Side-chain changes in a minibinder for an HxlR family regulator

The target is an HxlR family transcriptional regulator from Actinomycetes: MTAERRYGEACPVAHALDVIGDRWALLVVRELRLGPRRYSDLQTALPGAGPNVLTRRLRDLEAGGVLTRRTLPPPAAAQVYELTPWGADLEPVFRALARWGVGSPVPREGRLTADSVMLGLRTFFDADRVPRPWTALFEFRLDRHVFRLRVENGRLTELARGPADTPDVVVAGPQAQVQAVLDGAPPWDRVSVTGDPALLDRLLRASRPTSSGAPAPADLTPGPGGPSGT

The starting design is a minibinder of 84 residues: MKKAKLIIDSEFQVATLWAQSDDPKENKIYEIDLTKFPASIPDSKAEDLSISQVREILKKADPEIAEKYRNVRKFGNSQVLIER

Modelled complex:
Amino acid sequence: MTAERRYGEACPVAHALDVIGDRWALLVVRELRLGPRRYSDLQTALPGAGPNVLTRRLRDLEAGGVLTRRTLPPPAAAQVYELTPWGADLEPVFRALARWGVGSPVPREGRLTADSVMLGLRTFFDADRVPRPWTALFEFRLDRHVFRLRVENGRLTELARGPADTPDVVVAGPQAQVQAVLDGAPPWDRVSVTGDPALLDRLLRASRPTSSGAPAPADLTPGPGGPSGT
Amino acid sequence: MKKAKLIIDSEFQVATLWAQSDDPKENKIYEIDLTKFPASIPDSKAEDLSISQVREILKKADPEIAEKYRNVRKFGNSQVLIER
């Protein structure tokens, strides 16, 4: 972070903005929430940030202690950026921002990144919606992007890039179609579901995603379908 | 609504009806607690449900949907594809 960008306040919120408040800064962090990325992967995910801006954001976030560079072990040996433990502690901030942002009266337009589609499941996951223990491993293929999601004893314990080892369910298709299924919109005919579709349905009942602004699922529980709904 | 798909989670005794509309904003998902049904809806495998039992589930979900989707097809253990 640079001296020109400081608010000069002791307030912790102002200090946080000194660290993550630059344009694109928090979106760079977003793209690292599911694991390390190479520079070229970040550039592809954030094409609106020119290369000079992206390079500066990465430098400033590293200097601020939010992310670090490292070299992957052989044979890959590539340089990647990844969140530090302090950078990863931004997770509740992302959850709160996403929950606030879906309520915006201004329509949200544009595409989601594949990571953002999957992160929507984590944002809205609520173990209390399926209040009995259950365990399942999912693999999601959104075009060429592969993710694994693990529920253990009713809790979402893992969401990461890369394939699952021996998944219980595989969901595959074009990103827009997989996103539509995750948002509760048909058609299921346009995605492949391998394994028990009841497990996918259980995950969706726990997650009620609204990352795209899709309508909330209807609820058939006993309640105010009656006359007093005024 | 043109299509509906019923998914039965026999382990948790929940049926989910996914009802597609011509207007995507009017798509509906119904969660049906199967423990509230008569004993004629078994705890057994979803593939063992009769057409009559599937129609009982649909009538509880939405009587208009049950009337609209009269053609029932079965696919595997947890899924019944219902067409108009």

The site on the target combines a helical stretch, carrying Pro197, Ala198, Asp201, Arg202 and Arg205, with loops around Arg132 and Pro186. The binder meets it with three strands and nearby loops. Every residue numbered above 100 here belongs to the target. The structures and the effects on binding, however reasonable they look, are computed and have not been measured. Each mutant is compared with the parent sequence, meaning the best design up to that point.

What happens on changing serine 78 to phenylalanine, in a binder loop that rests on the target's Pro197? The modelled interaction stays about the same, and serine is kept. The binder shifts, and the ring finds no lasting contact, so its bulk appears to add nothing.

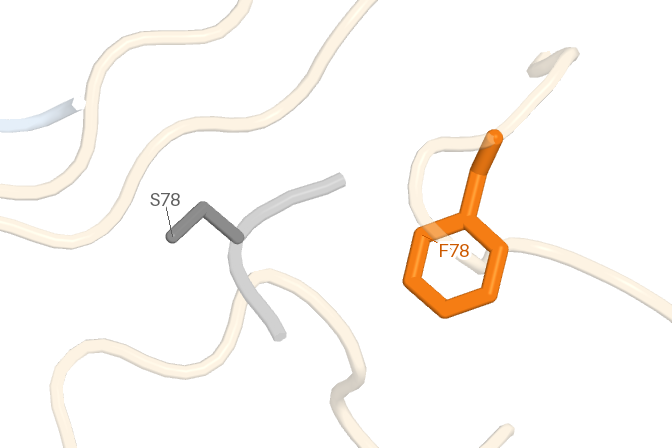
Serine 78 to phenylalanine, old side chain in gray overlaid on the new pose in orange, with no target residue (blue in other close-ups) near enough to draw. In every panel, a dashed line is a polar contact in that particular model; only those that persist from model to model count as bonds in the text.

Lysine 5, on the binder's first strand, has no steady partner on the target, so what comes of changing lysine 5 to leucine? The modelled interaction gets much stronger, and this mutant becomes the parent sequence. Leucine lies against the target's Trp188, and in the adjusted pose the binder's Trp18 reaches Pro186 and its Gln79 reaches Pro197. A compact nonpolar side chain probably suits the indole ring better than a flexible, charged one.

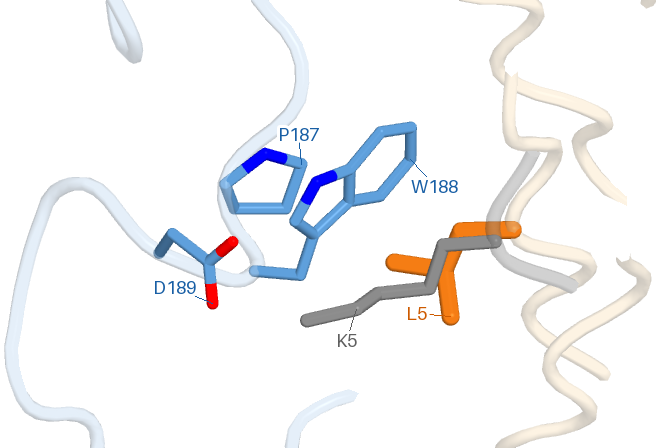
Lysine 5 to leucine, beside target residues Pro187, Trp188 and Asp189.

How does the binder take a change of aspartate 9 to arginine, where the first strand forms salt bridges with the target's Arg202 and Arg205? The modelled interaction becomes far weaker, and aspartate stays. The mutant cannot be placed reliably on the target, presumably because both bridges are gone and a positive charge would face two others.

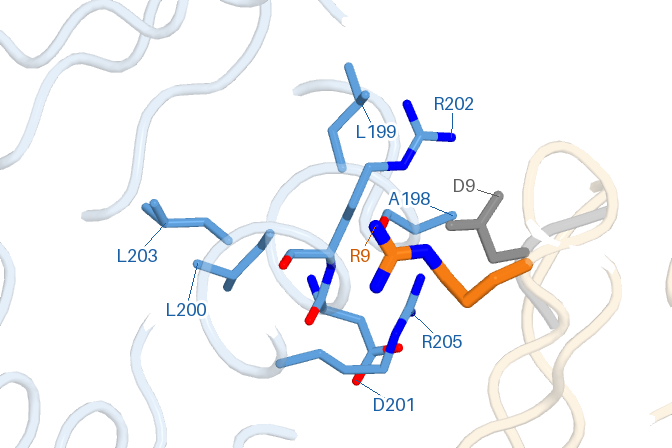
Aspartate 9 to arginine, superimposed on the parent pose near target residues Asp201, Arg202 and Arg205.

What about glutamate 31 to lysine, on the third strand? The glutamate pairs with the target's Arg129 and Arg208 and leans on Arg205. The change weakens the modelled interaction and is dropped. Lysine still touches Arg205 but sits near the like charge of Arg208, and the binder moves, parting its Lys3 from Asp189 and its Ile29 from Arg208. Losing an acid among arginines is the likely cost.

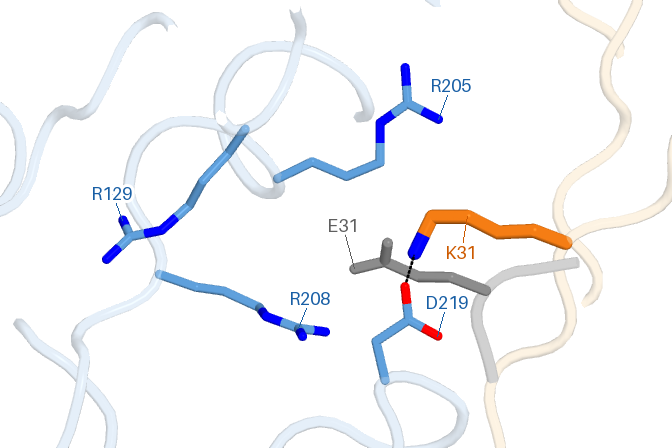
Glutamate 31 to lysine, with target residues Arg129, Arg205 and Arg208.

What if the change is aspartate 9 to glutamine, giving the target's Arg202 and Arg205 a neutral neighbor in place of their salt-bridge partner? A much weaker modelled interaction results, so the parent sequence stands. No dependable pose emerges. Since a neutral amide fares badly too, the negative charge itself seems to matter.

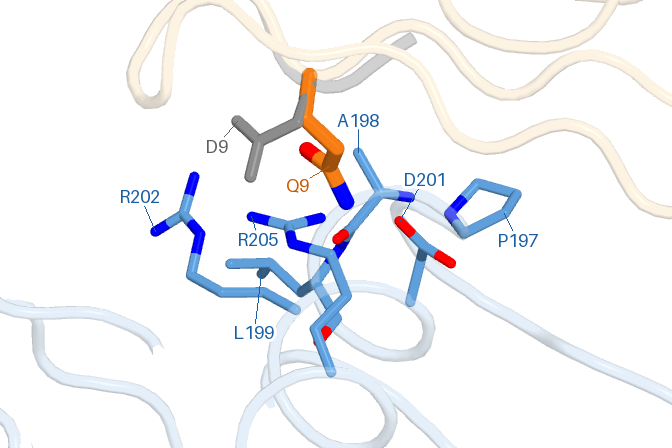
Aspartate 9 to glutamine, superimposed on the parent pose near target residues Ala198, Arg202 and Arg205.

What does a hydroxyl do in the change of phenylalanine 12 to tyrosine? This binder loop residue nestles among the target's Val130, Arg132, Trp134 and Arg202. The modelled interaction gets weaker, and phenylalanine remains. In a shifted pose, tyrosine makes backbone hydrogen bonds with Arg132 and Pro133 but loses Trp134. The polar contacts apparently do not repay the lost aromatic packing.

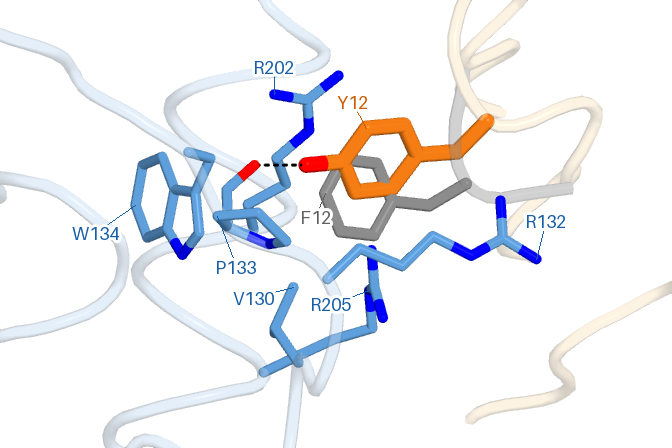
Phenylalanine 12 to tyrosine, among target residues Val130, Arg132, Pro133, Trp134 and Arg202.

Does changing lysine 3 to arginine matter, where the first strand has a salt bridge to the target's Asp189? The modelled interaction is essentially unchanged, and lysine is retained. Arginine keeps the bridge and also touches Trp188, which suggests that either positive side chain serves.

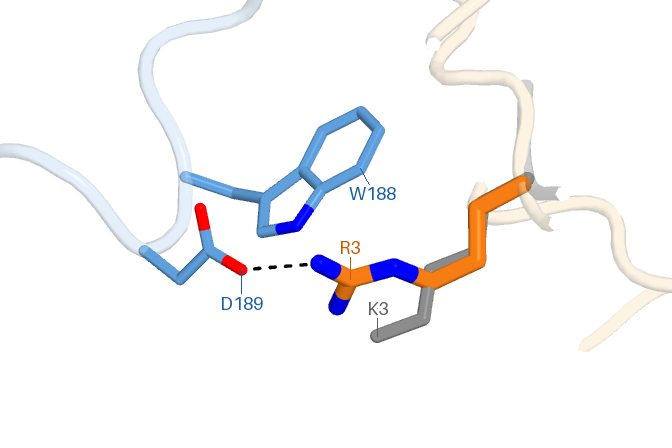
Lysine 3 to arginine, beside target residues Trp188 and Asp189.

Farther along that strand, Ile7 lies against the target's Ala198 and Asp201, so what follows from changing isoleucine 7 to arginine? The modelled interaction weakens, and the change is set aside. Arginine touches Pro197 and forms a salt bridge with Asp201, but the binder moves and loses the links from its Lys3 to Asp189, Asp9 to Arg205 and Thr16 to Asp201. The long side chain seems to win its charge pair at its neighbors' expense.

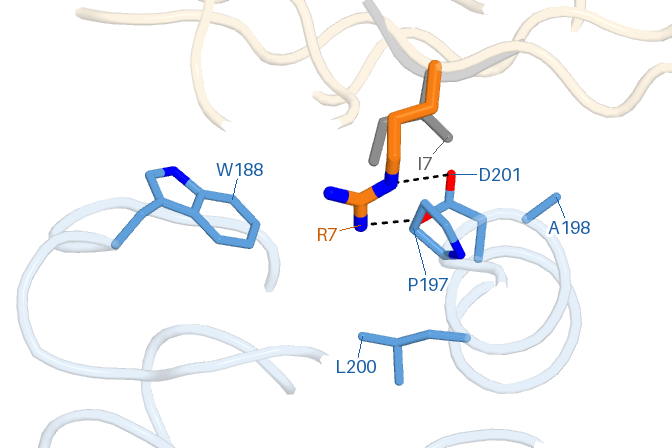
Isoleucine 7 to arginine, with target residues Pro197, Ala198 and Asp201.

How does glutamine 20 to leucine fare, in a binder loop touching the target's Pro186? It gives a weaker modelled interaction, so glutamine stays. Leucine still touches Pro186, and the binder's Phe75 and Leu81 reach Trp188, while its Ser78 loses a hydrogen bond to Asp196. These mixed effects do not clearly explain the result.

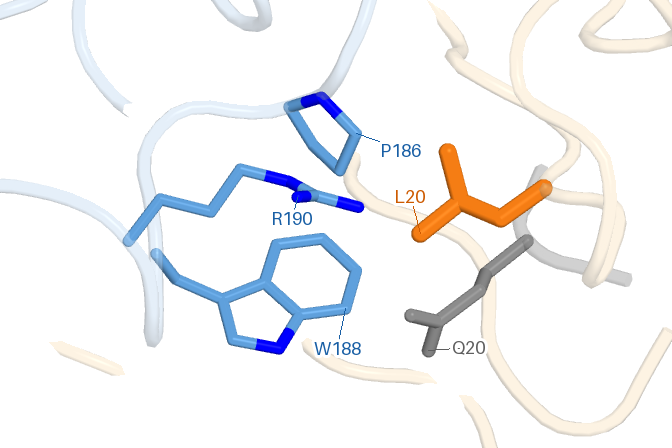
Glutamine 20 to leucine, near target residues Pro186, Trp188 and Arg190.

What is the effect of glutamate 26 to arginine, at a binder loop position with no regular target contact? The modelled interaction gets stronger, and the change joins Leu5 in the parent sequence. Arginine has no regular contact either, but the pose adjusts. The binder's Glu31 gains a bridge to Arg205, its Phe75 meets Asp189 and its Asn77 meets Pro197, while its Ser78 and Gln79 lose contacts. The benefit looks indirect, and its cause is unclear.

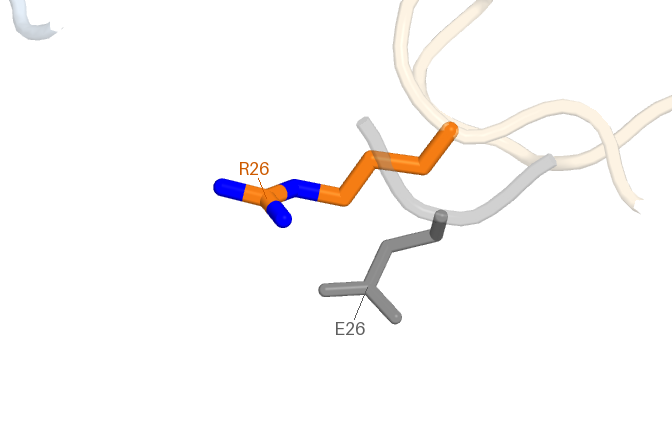
Glutamate 26 to arginine, with the old binder overlaid on the new pose and no target residue near enough to draw.

With Arg26 in place, what does phenylalanine 12 to tyrosine do? The phenylalanine still sits among the target's Val130, Arg132, Trp134 and Arg202, with a backbone hydrogen bond to Arg132. Here the modelled interaction gets far weaker, and the change is rejected. Tyrosine bonds to the backbone of Arg132 and Pro133 but again gives up Trp134, and the shifted binder's Ile29 leaves Arg208. This pocket appears to prefer a ring without a hydroxyl.

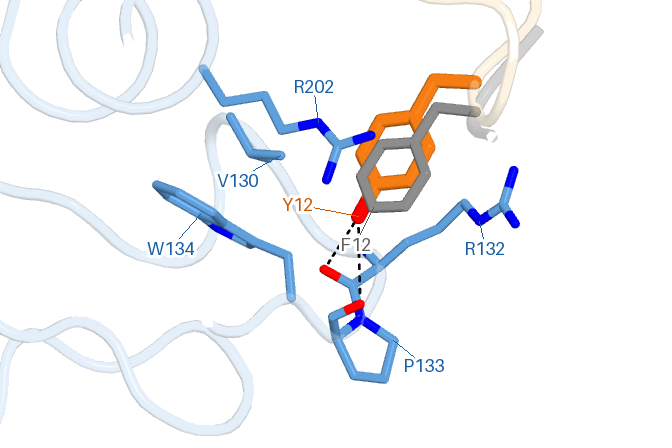
Phenylalanine 12 to tyrosine in the binder carrying Arg26, with target residues Val130, Arg132, Pro133 and Trp134.

And tryptophan 18 to tyrosine, on the second strand? The tryptophan covers the target's Gly184, Pro186 and Leu204 and hydrogen bonds to Asp201. The modelled interaction strengthens, making this mutant the parent sequence. As the binder settles, tyrosine keeps Gly184 and Pro186, trades Leu204 for Trp188, and hydrogen bonds to both Asp201 and Arg208. A hydroxyl can both donate and accept, which plausibly suits a spot between an acid and a base.

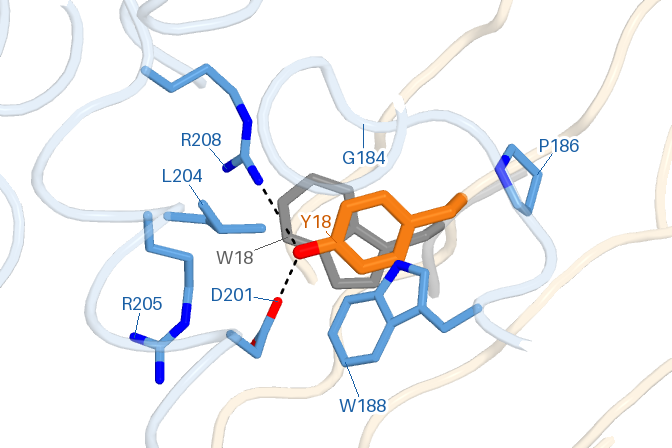
Tryptophan 18 to tyrosine, among target residues Gly184, Pro186, Trp188, Asp201 and Arg208.

What results from isoleucine 29 to arginine, where the third strand presses on the target's Arg208? The modelled interaction is weaker, and isoleucine is kept. The new side chain lies against Gly184 instead, and the pose shifts. Repulsion from Arg208 may add to the loss of packing there.

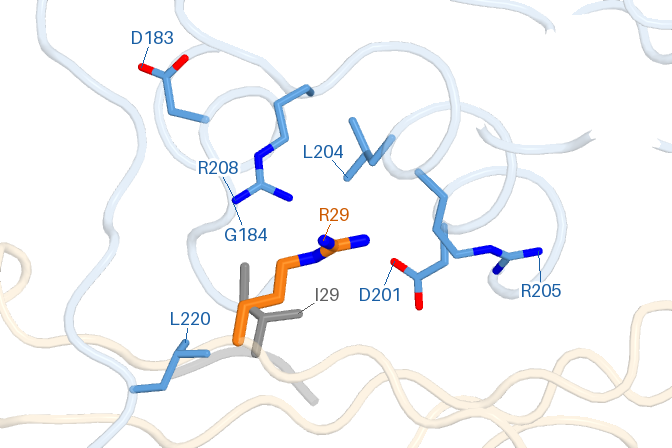
Isoleucine 29 to arginine, near target residues Asp183, Gly184 and Arg208.

The binder's Ser78 now hydrogen bonds to the target's Asp196, so how does serine 78 to tryptophan turn out? It makes the modelled interaction weaker and is not carried forward. The indole touches Val193 and Pro197 in an altered pose, without the hydrogen bond. That loss may explain the difference from phenylalanine, which replaces a serine lacking the bond, although greater bulk could also contribute.

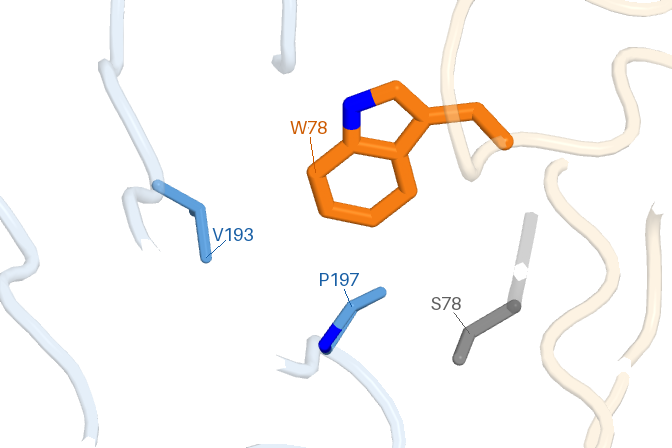
Serine 78 to tryptophan, with the old binder overlaid on the new pose beside target residues Val193 and Pro197.

What of isoleucine 29 to lysine, at the binder's contact with the target's Arg208? The modelled interaction weakens, leaving the parent sequence as it is. Lysine only grazes Gly184 and Leu220, and the displaced binder loses the bridge from its Glu31 to Arg129. Both positive replacements abandon Arg208, consistent with a preference for uncharged packing beside it.

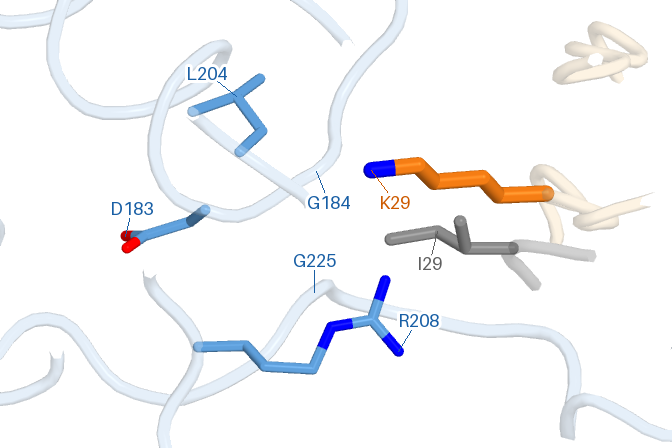
Isoleucine 29 to lysine, near target residues Gly184, Leu204 and Arg208.

What does asparagine 27 to isoleucine bring to a binder loop that just brushes the target's Ala185 and Pro186? The modelled interaction holds about level, and asparagine stays. Isoleucine sits more fully against Gly184, Ala185 and Pro186, but extra contact here seems to count for little.

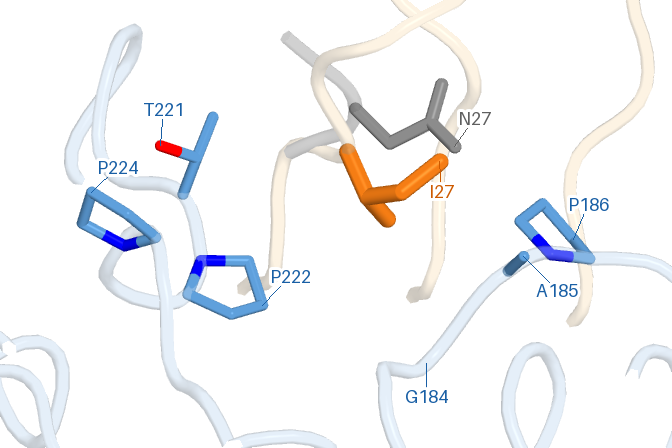
Asparagine 27 to isoleucine, beside target residues Gly184, Ala185 and Pro186.

How does the binder respond to glutamate 31 to serine, when the glutamate bridges to the target's Arg129 and Arg208 and rests on Arg205? The modelled interaction gets weaker, so glutamate remains. Serine hardly reaches Arg205, and the pose shifts, bringing the binder's Asp9 near the like charge of Asp201. Together with the lysine mutant, this points to the value of the acid's salt bridges.

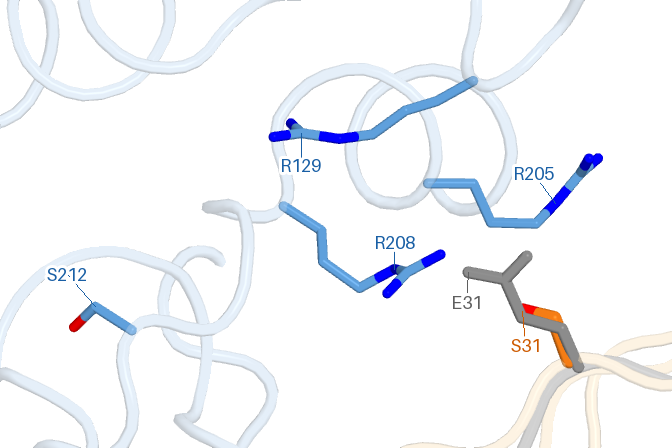
Glutamate 31 to serine, with target residues Arg129, Arg205 and Arg208.

What happens with glutamine 20 to isoleucine, at the loop contact with the target's Pro186? The modelled interaction comes out weaker, and glutamine is retained. Isoleucine keeps that contact and the binder's Ile29 gains Gly184, so the contacts offer no clear cause. With leucine also weaker, the position may prefer a polar side chain.

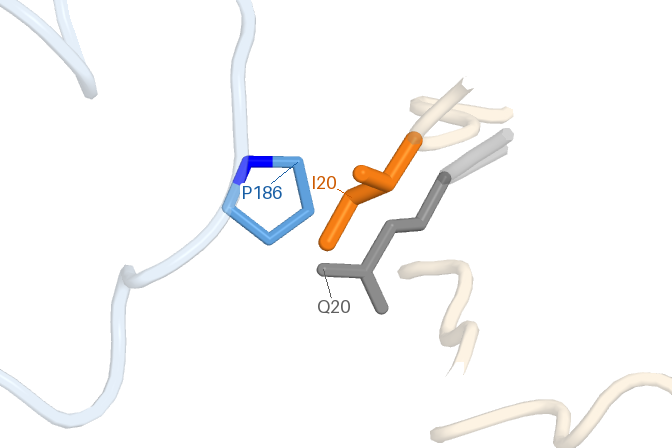
Glutamine 20 to isoleucine, beside target residue Pro186.

The best design overall combines lysine 5 to leucine, glutamate 26 to arginine and tryptophan 18 to tyrosine. Its modelled interaction is much stronger than that of the starting design, and its interface is predicted with confidence. Its sequence is: MKKALLIIDSEFQVATLYAQSDDPKRNKIYEIDLTKFPASIPDSKAEDLSISQVREILKKADPEIAEKYRNVRKFGNSQVLIER

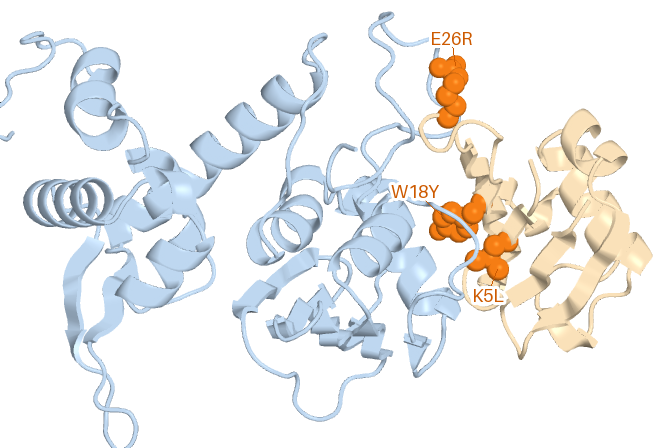
The final complex, with the target in pale blue, the binder in pale orange and the side chains that differ from the start as orange spheres.

What, then, does this target want from a binder? The predictions favor acids facing its arginines, with binder Asp9 against Arg202 and Arg205 and binder Glu31 against Arg129 and Arg208. They favor nonpolar packing from the binder's Leu5 on Trp188, its Ile7 around Ala198, its Phe12 beside Trp134 and its Ile29 along Arg208. Tyrosine suits binder position 18, where it can bond to both Asp201 and Arg208. Glutamine at 20 and arginine at 26 are preferred for less certain reasons.

The predictions argue against removing either acid, placing positive charge at binder positions 7 or 29, adding a hydroxyl at 12, or putting a branched nonpolar residue at 20. Larger nonpolar side chains at 27 and 78 bring no predicted gain, and tryptophan at 78 weakens the modelled interaction.